Student: The target is a DUF5615 domain-containing protein from an unclassified Mesorhizobium.

Target sequence: MLKLMLDENISPALNKPLWEMQVDTTSTRDRNMLKAGDHEVWKVAQDEDRSVVTINYGDFERLARLTPRHAGLVIIPSGRGRDGQLKLIQSVVESVRAENAVLPSFRGRVFKISEDGTISVEQTPDPQAARVALRVVS

Starting binder: QNPPEDKLYIKFSMKLIEGGDYRKIAEEAMKYMDVEDVLGILKWHAKFNPDIKKVLEELLKKYGYELVPQ

The predicted pose of the binder on its target:
């Protein structure tokens, strides 16, 4: 089951429609974390295997780059109302489910949605891929 | 689901982000993660943190590794 943590800039009214799509959704408001820093939000999200949904705040992008195998990050454009935010988040959920209907996952990836709704995906490097870059000195 | 290995990688990365004695943090992680995985995570952090880069260079030398050019 896909799991989300909605950051403070995402309407908490999205929880119900996302749950109706079988997406386990909570928010910083639900967790009494509105004054928490991005690092604390990110840590809770990782502990619970939740992808963070946010409006393009630089700290979450940095945290994702530094956390191999993270639970996922979804960045949507600012300036959208509740229904606009829902439409964009639904499009990412549908895209991920189309990739793998049995085990859909945000893991290790940053999903950026542009103003026109295009989804671009960046994969955070995996530590085992970095092993190929290491050689025992003989 | 989050395999146990992924949780250890995330935990180590979060400790590096929080900061502190990076050498000590890395060597503690080596007690329950493969040295090569610890070095791989350090390599990624070293791109953004010169103090971690120094620790990476020390540990590569200590454990007999070098970075292969890509």
């Amino acid at each position: 089951m896909l799991k989300l943590m909605l950051d403070e800039n995402i309407s908490p009214a999205l929880n119900k429609p996302l749950w109706e799509m079988q997406v386990d959704t909570t928010s910083t408001r639900d967790r009494n974390m509105l004054k928490a820093g991005d690092h604390e939000v990110w840590k809770v999200a990782q502990d619970e295997d939740r992808s963070v949904v946010t409006i393009n705040y630089g700290d979450f992008e940095r945290l994702a780059r530094l956390t191999p195998r993270h639970a996922g990050l979804v960045i949507i454009p600012s300036g959208r109302g509740r229904d606009g935010q829902l439409k964009l988040i639904q499009s990412v959920v549908e895209s991920v489910r189309a990739e793998n209907a049995v085990l859909p996952s945000f893991r290790g990836r940053v999903f950026k949605i542009s103003e026109d709704g295009t989804i671009s995906v960046e994969q955070t490097p995996d530590p085992q891929a970095a092993r190929v870059a290491l050689r025992v000195v003989s | 689901q989050n395999p146990p290995e992924d949780k250890l990688y995330i935990k180590f990365s979060m400790k590096l982000i929080e900061g502190g004695d990076y050498r000590k943090i890395a060597e503690e992680a080596m007690k329950y993660m493969d040295v090569e995985d610890v070095l791989g995570i350090l390599k990624w952090h070293a791109k953004f943190n010169p103090d971690i880069k120094k620790v990476l260079e020390e540990l590569l030398k200590k454990y007999g590794y070098e970075l292969v050019p890509q």

All structures and outcomes here come from computation, with no affinity ever measured.

What does D6->T do in the binder's first helix?

Tutor: Predicted binding is improved, and this candidate becomes the running best. D6 forms a salt bridge with the target's R69. T6 hydrogen-bonds to that arginine instead and also rests against the target's R107, while binder E18 gains a salt bridge to target K43. A small polar side chain seems to fit here without needing a charge.

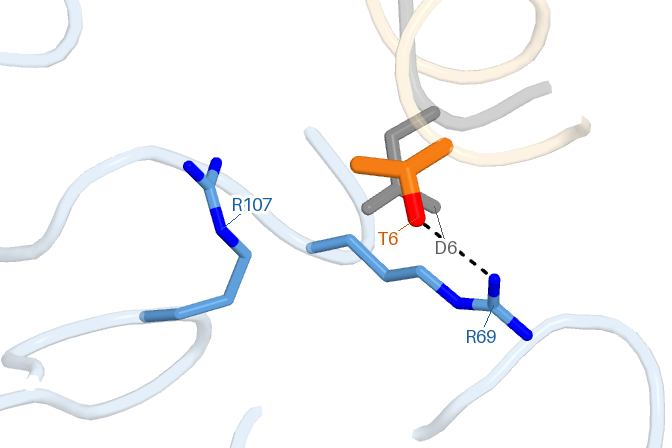
D6->T beside target R69 and R107, with the old side chain gray, the new one orange and target residues blue. Throughout, dashed lines are the polar contacts of just the one model drawn; the discussion ignores those that don't recur across predictions.

Student: What about T6->R at the same spot?

Tutor: It is predicted to bind worse, so T6 stays. The arginine reaches the target's D49 for a salt bridge and bonds to the backbone of R69, but brings positive charge close to R107. Binder E5 and I10 also lose their packing against target R69. Repulsion and crowding may outweigh the new pairing.

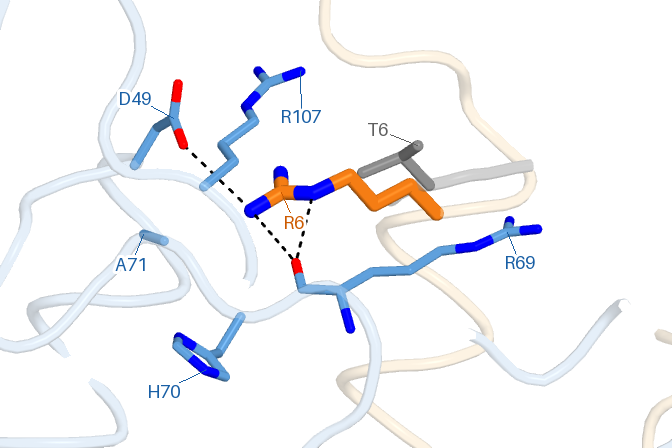
T6->R with target D49, R69 and R107.

Student: And H45->Y, in the third helix?

Tutor: Predicted binding is greatly reduced. Both rings lie against the target's L66 and hydrogen-bond to its backbone, so the local contacts don't explain the drop. Binder E5, T6 and I10 lose contacts around target T67 and R69, hinting that the larger ring disturbs how the first helix sits.

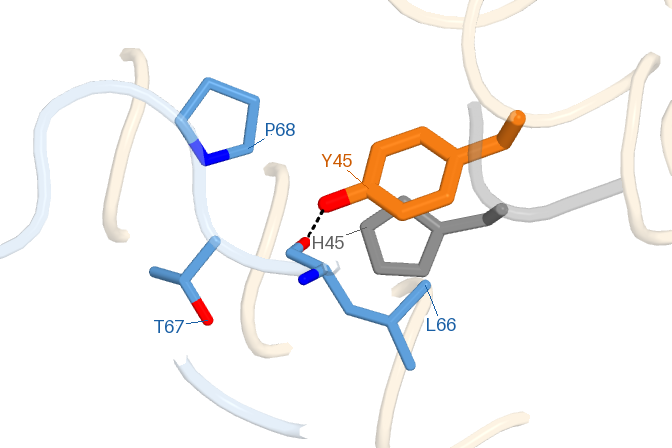
H45->Y with target L66, T67 and P68.

Student: How does S13->N fare in the first helix?

Tutor: That candidate is much less likely to bind, by the model. S13 touches the target's T67 and hydrogen-bonds to the backbone of L66. Asparagine keeps the touch but loses the bond, and binder E5 and T6 lose interactions with target R69. The short serine probably places its hydroxyl where a longer amide cannot fit well.

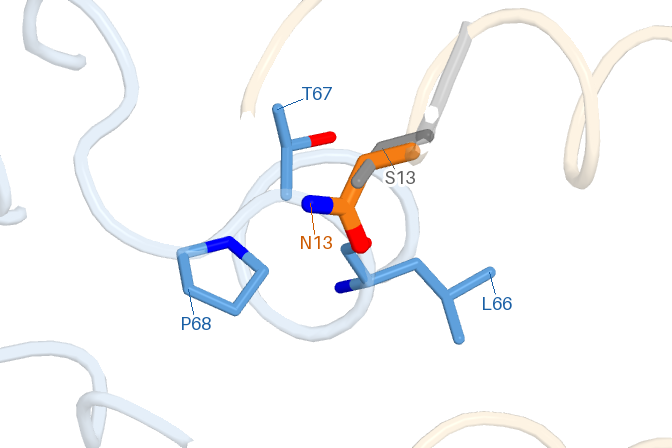
S13->N with target L66, T67 and P68.

Student: What happens with Y65->T on the binder's strand?

Tutor: Predicted binding is essentially unchanged, and the running best keeps Y65. Tyrosine leans on the target's V136, whereas threonine finds no lasting partner, and the backbone bond from binder G64 to target V137 disappears. These contacts apparently contribute little.

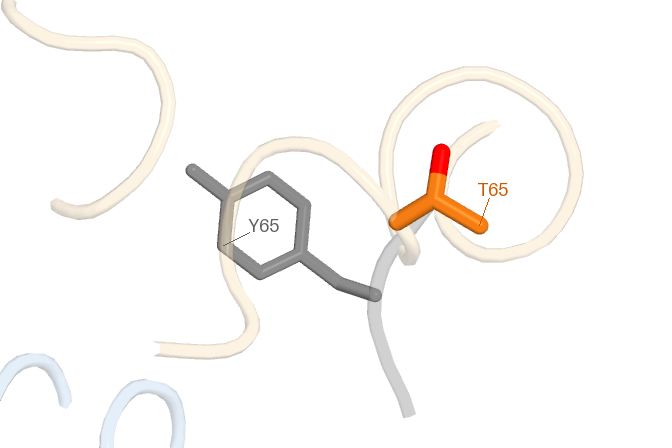
Y65->T with the old binder overlaid on the new pose and no target residue near enough to draw.

Student: Back in the first helix, what about M14->Y?

Tutor: It is predicted to destabilize the complex considerably. M14 lies against W42 and K43 in a target helix. Tyrosine keeps K43 and bonds to the backbone of H39, but gives up W42, and binder E18 loses its salt bridge to target K43. A flexible methionine likely follows this surface better than a rigid ring.

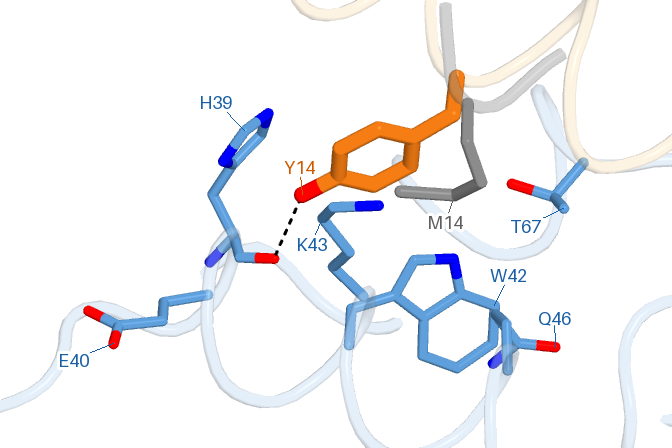
M14->Y with target H39, W42, K43 and their neighbors.

Student: Does Q70->V, at the binder's tip, make a difference?

Tutor: Predicted binding stays about level, so the edit is not kept. Q70 touches the target's V132 and A133 and hydrogen-bonds to the V132 backbone. Valine retains only the A133 contact. Other contacts come and go, and this terminal hydrogen bond looks dispensable.

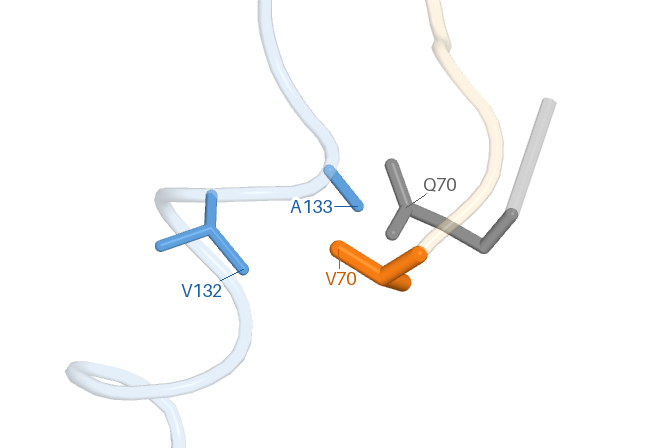
Q70->V with target V132 and A133.

Student: And Y65->R on the strand?

Tutor: The model sees no real change, and Y65 remains. The binder's new arginine rests on the target's V136 as tyrosine does. With threonine tolerated too, this position seems to care little about size or charge.

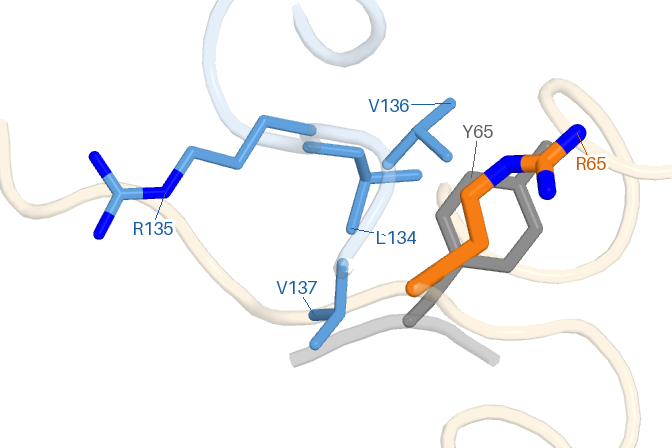
Y65->R with target L134 through V137.

Student: What does T6->Y give?

Tutor: Predicted binding is reduced. Tyrosine still lies against the target's R69 and R107 but lacks threonine's hydrogen bond to R69. Binder E5 loses its hold on target R69 and Q128, though binder K7 gains a salt bridge to target D49. Since both arginine and tyrosine fall behind threonine, bulk seems unwelcome here.

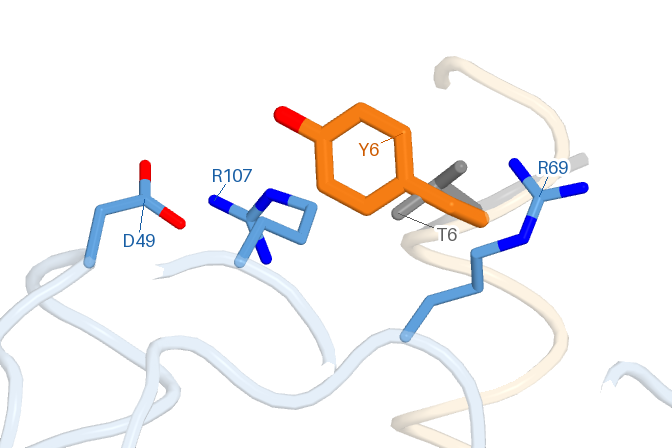
T6->Y with target D49, R69 and R107.

Student: How about Y9->I/I10->A/E36->D/E66->Q together?

Tutor: This candidate is predicted to bind far worse. In the first helix, I9 keeps the target's R69 but trades P127 for P68, and A10 only grazes T67, where isoleucine covers Q46, T67 and R69. D36 forms a salt bridge with target R131 but leaves L134. Q66 loses the backbone pairing with target R135. Lost packing and a looser strand are plausible causes, but no single edit can be blamed.

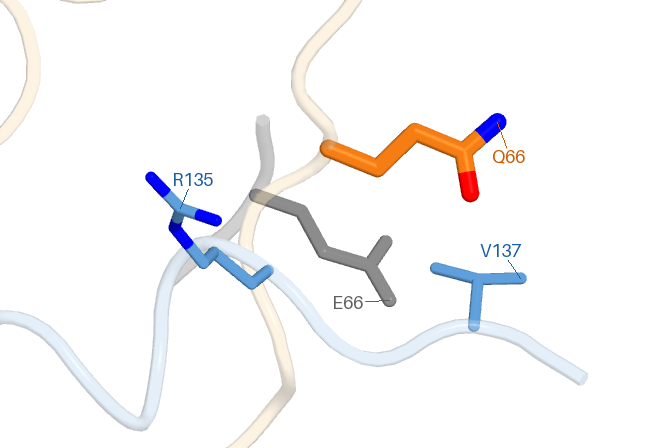
E66->Q with target R135 and V137.

Student: And N2->A/M14->D/E18->M/D37->F?

Tutor: Predicted binding drops sharply, and the binder shifts its pose. A2 loses the hydrogen bond to the target's R107, and M18 the salt bridge to K43. D14 leaves target W42 and K43 for R62 and L66. F37 lies on target P127, A130 and R131 but cannot keep aspartate's salt bridge to R131. The charge pattern changes in several places at once, so the causes can't be separated.

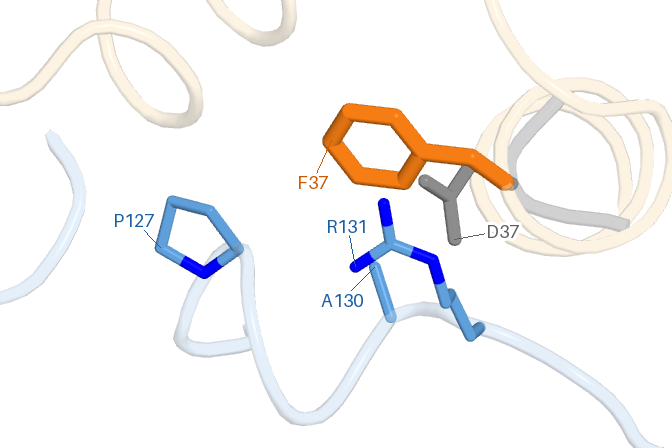
D37->F with target P127, A130 and R131, the old binder overlaid on the new pose.

Student: What comes of H45->E?

Tutor: The candidate is far less likely to bind, by the model, which cannot place it with confidence. There are therefore no reliable new contacts to compare with histidine's packing and backbone bond at the target's L66. As tyrosine also fares poorly, the site may need histidine's particular mix of a compact ring and a hydrogen-bond donor.

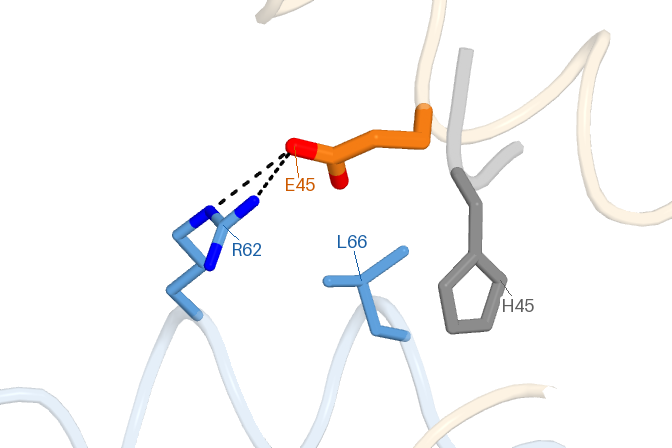
H45->E with target R62 and L66.

Student: What about Y9->S alone, in the first helix?

Tutor: It is predicted to stabilize the complex and joins T6 in the running best. Y9 lies against the target's R69 and P127. Serine gives up that packing and hydrogen-bonds to target Q128, which binder D37 now also engages. The smaller side chain may leave room for a polar network around Q128, although binder T6 loses its bond to target R69.

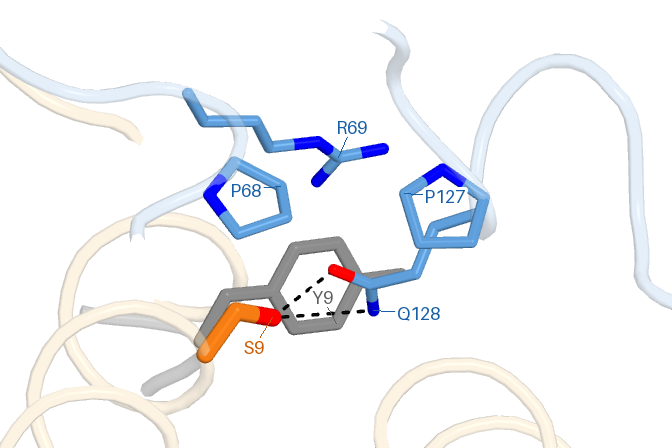
Y9->S with target P68, R69, P127 and Q128.

Student: How does I10->W/S13->A/M14->V/L60->E turn out?

Tutor: Predicted binding is severely reduced, and no trustworthy pose emerges. Beforehand, I10 covers the target's Q46, T67 and R69, S13 touches T67, and M14 meets H39, W42 and K43, while L60 only brushes L134. Reshaping so much of the first helix's face may spoil its fit, but the individual effects are unknown.

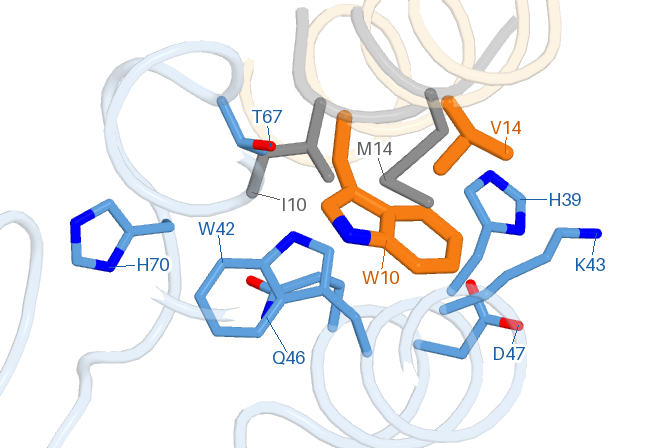
I10->W and M14->V near target W42, K43, Q46 and T67, with the variant overlaid on the earlier pose.

Student: And G64->T, in the loop before the strand?

Tutor: Predicted binding holds roughly steady, and glycine stays. The backbone bond from G64 to the target's V137 goes, with nothing replacing it, and binder E66 loses its backbone bond and salt bridge to target R135. That so much can go with little effect suggests this end of the strand is secondary.

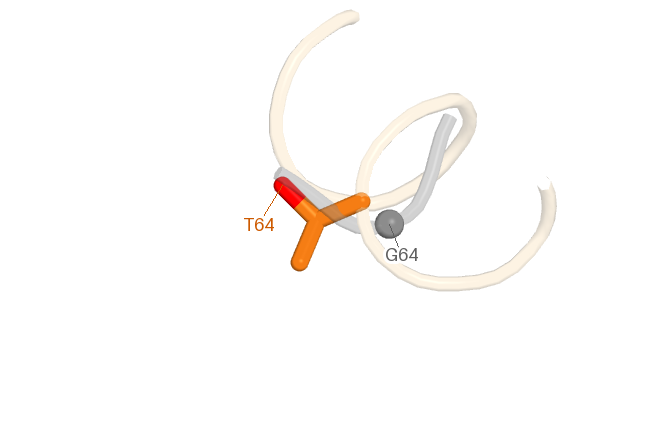
G64->T, with no target residue close enough to be drawn.

Student: What does G40->L do in the third helix?

Tutor: The candidate is predicted to bind better, and it becomes the running best. Glycine hardly reaches the target's P127 and V132. Leucine settles against P127, Q128, A130, R131 and L134, and binder I41 gains contact with target Q128. It appears to fill an empty space with nonpolar surface, and leucine also generally suits a helix better than glycine.

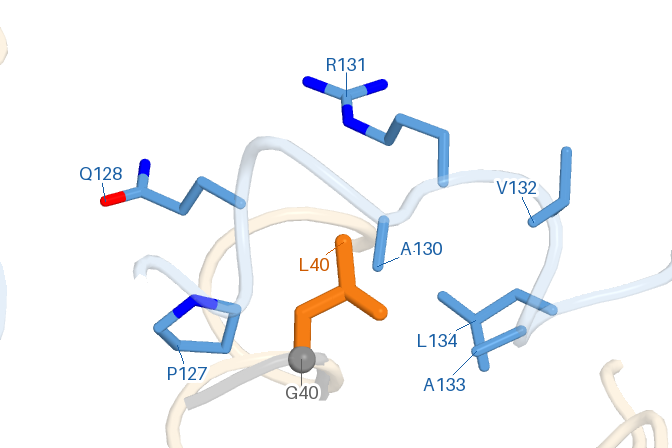
G40->L with target P127, Q128 and A130 through L134.

Student: What about E5->L/S9->Y/I10->R/F48->Y?

Tutor: Predicted binding is improved, and all these edits carry forward. R10 forms a salt bridge with the target's D49, bonds to the backbones of Q46 and R69, and lies along T67, H70 and A71, a richer set than isoleucine's packing despite the nearby positive R107. Y9 returns to target R69 and P127, giving up serine's bond to Q128. L5, like E5, scarcely meets the target. Y48 keeps target L66 and exchanges R65 for R62. R10 is a tempting explanation, but the gain belongs to the group.

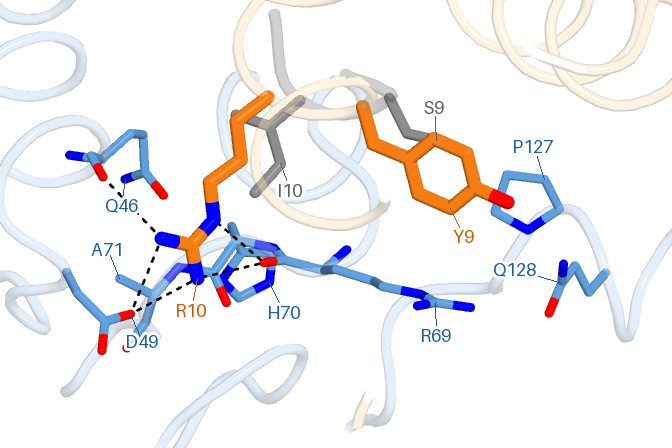
I10->R and S9->Y with target Q46, D49, R69, H70, A71, P127 and Q128.

Student: And E36->R, reversing a charge in the third helix?

Tutor: Predicted binding is about the same, so E36 is retained. Either side chain rests on the target's R131 and L134. Arginine puts like charges close together, yet at no evident cost, perhaps because long, flexible side chains can turn their tips toward water.

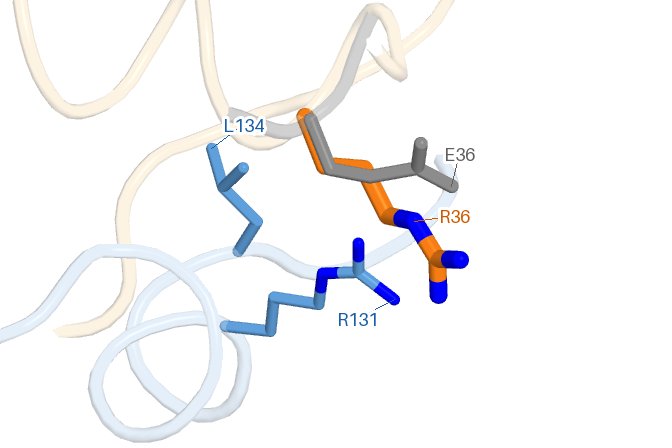
E36->R with target R131 and L134.

Student: What happens with R10->F?

Tutor: It is predicted to bind much worse. Phenylalanine touches only the target's Q46, losing the D49 salt bridge, the backbone hydrogen bonds and the packing along T67, H70 and A71. This suggests that arginine's reach and polar tip matter here, though it doesn't show how much arginine adds over isoleucine.

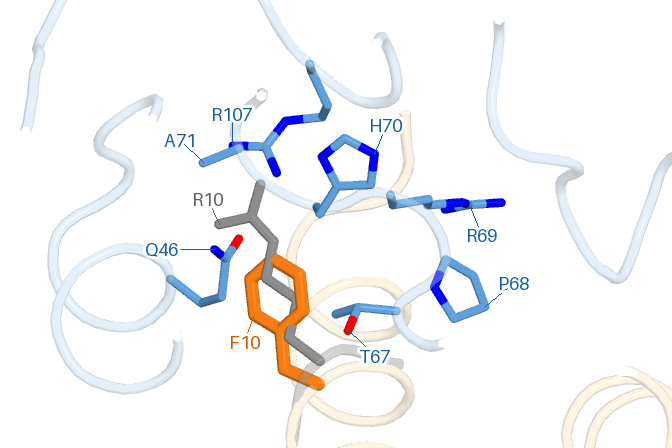
R10->F with target Q46, T67 through A71, and R107.

Student: Which design comes out best overall?

Tutor: The one carrying E5->L/D6->T/I10->R/G40->L/F48->Y, with position 9 back at its original tyrosine. It is predicted to bind far better than the starting binder, and its interface is modelled with confidence.

Final binder: QNPPLTKLYRKFSMKLIEGGDYRKIAEEAMKYMDVEDVLLILKWHAKYNPDIKKVLEELLKKYGYELVPQ

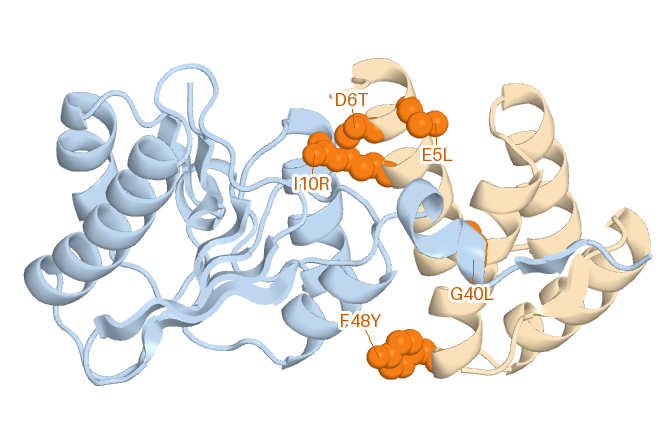
The whole final complex, with the target pale blue, the binder pale orange and side chains that differ from the start as orange spheres.

Student: So what does this target want from a binder?

Tutor: The predictions favor first and third helices fitted closely around the target's L66 to H70 and P125 to L134.

On the binder's first helix, they favor small, polar threonine at 6 beside target R69, and arginine at 10 reaching target D49 and nearby backbone. Serine suits 13, bonding to the target's L66 backbone, and flexible methionine suits 14, against target K43. Position 9 can take serine or tyrosine, depending perhaps on its neighbors.

On the third helix, they favor leucine at 40 to fill the space by target P127 and L134, and histidine at 45 against target L66. Binder I41 and W44 supply nonpolar packing at target P68 and P127, and D34 and D37 pair with target R131, though none of these is edited alone.

Binder positions 36, 64, 65 and 70 look tolerant. The predictions disfavor bulk at 6, asparagine at 13, phenylalanine at 10, tyrosine at 14, and either tyrosine or glutamate at 45.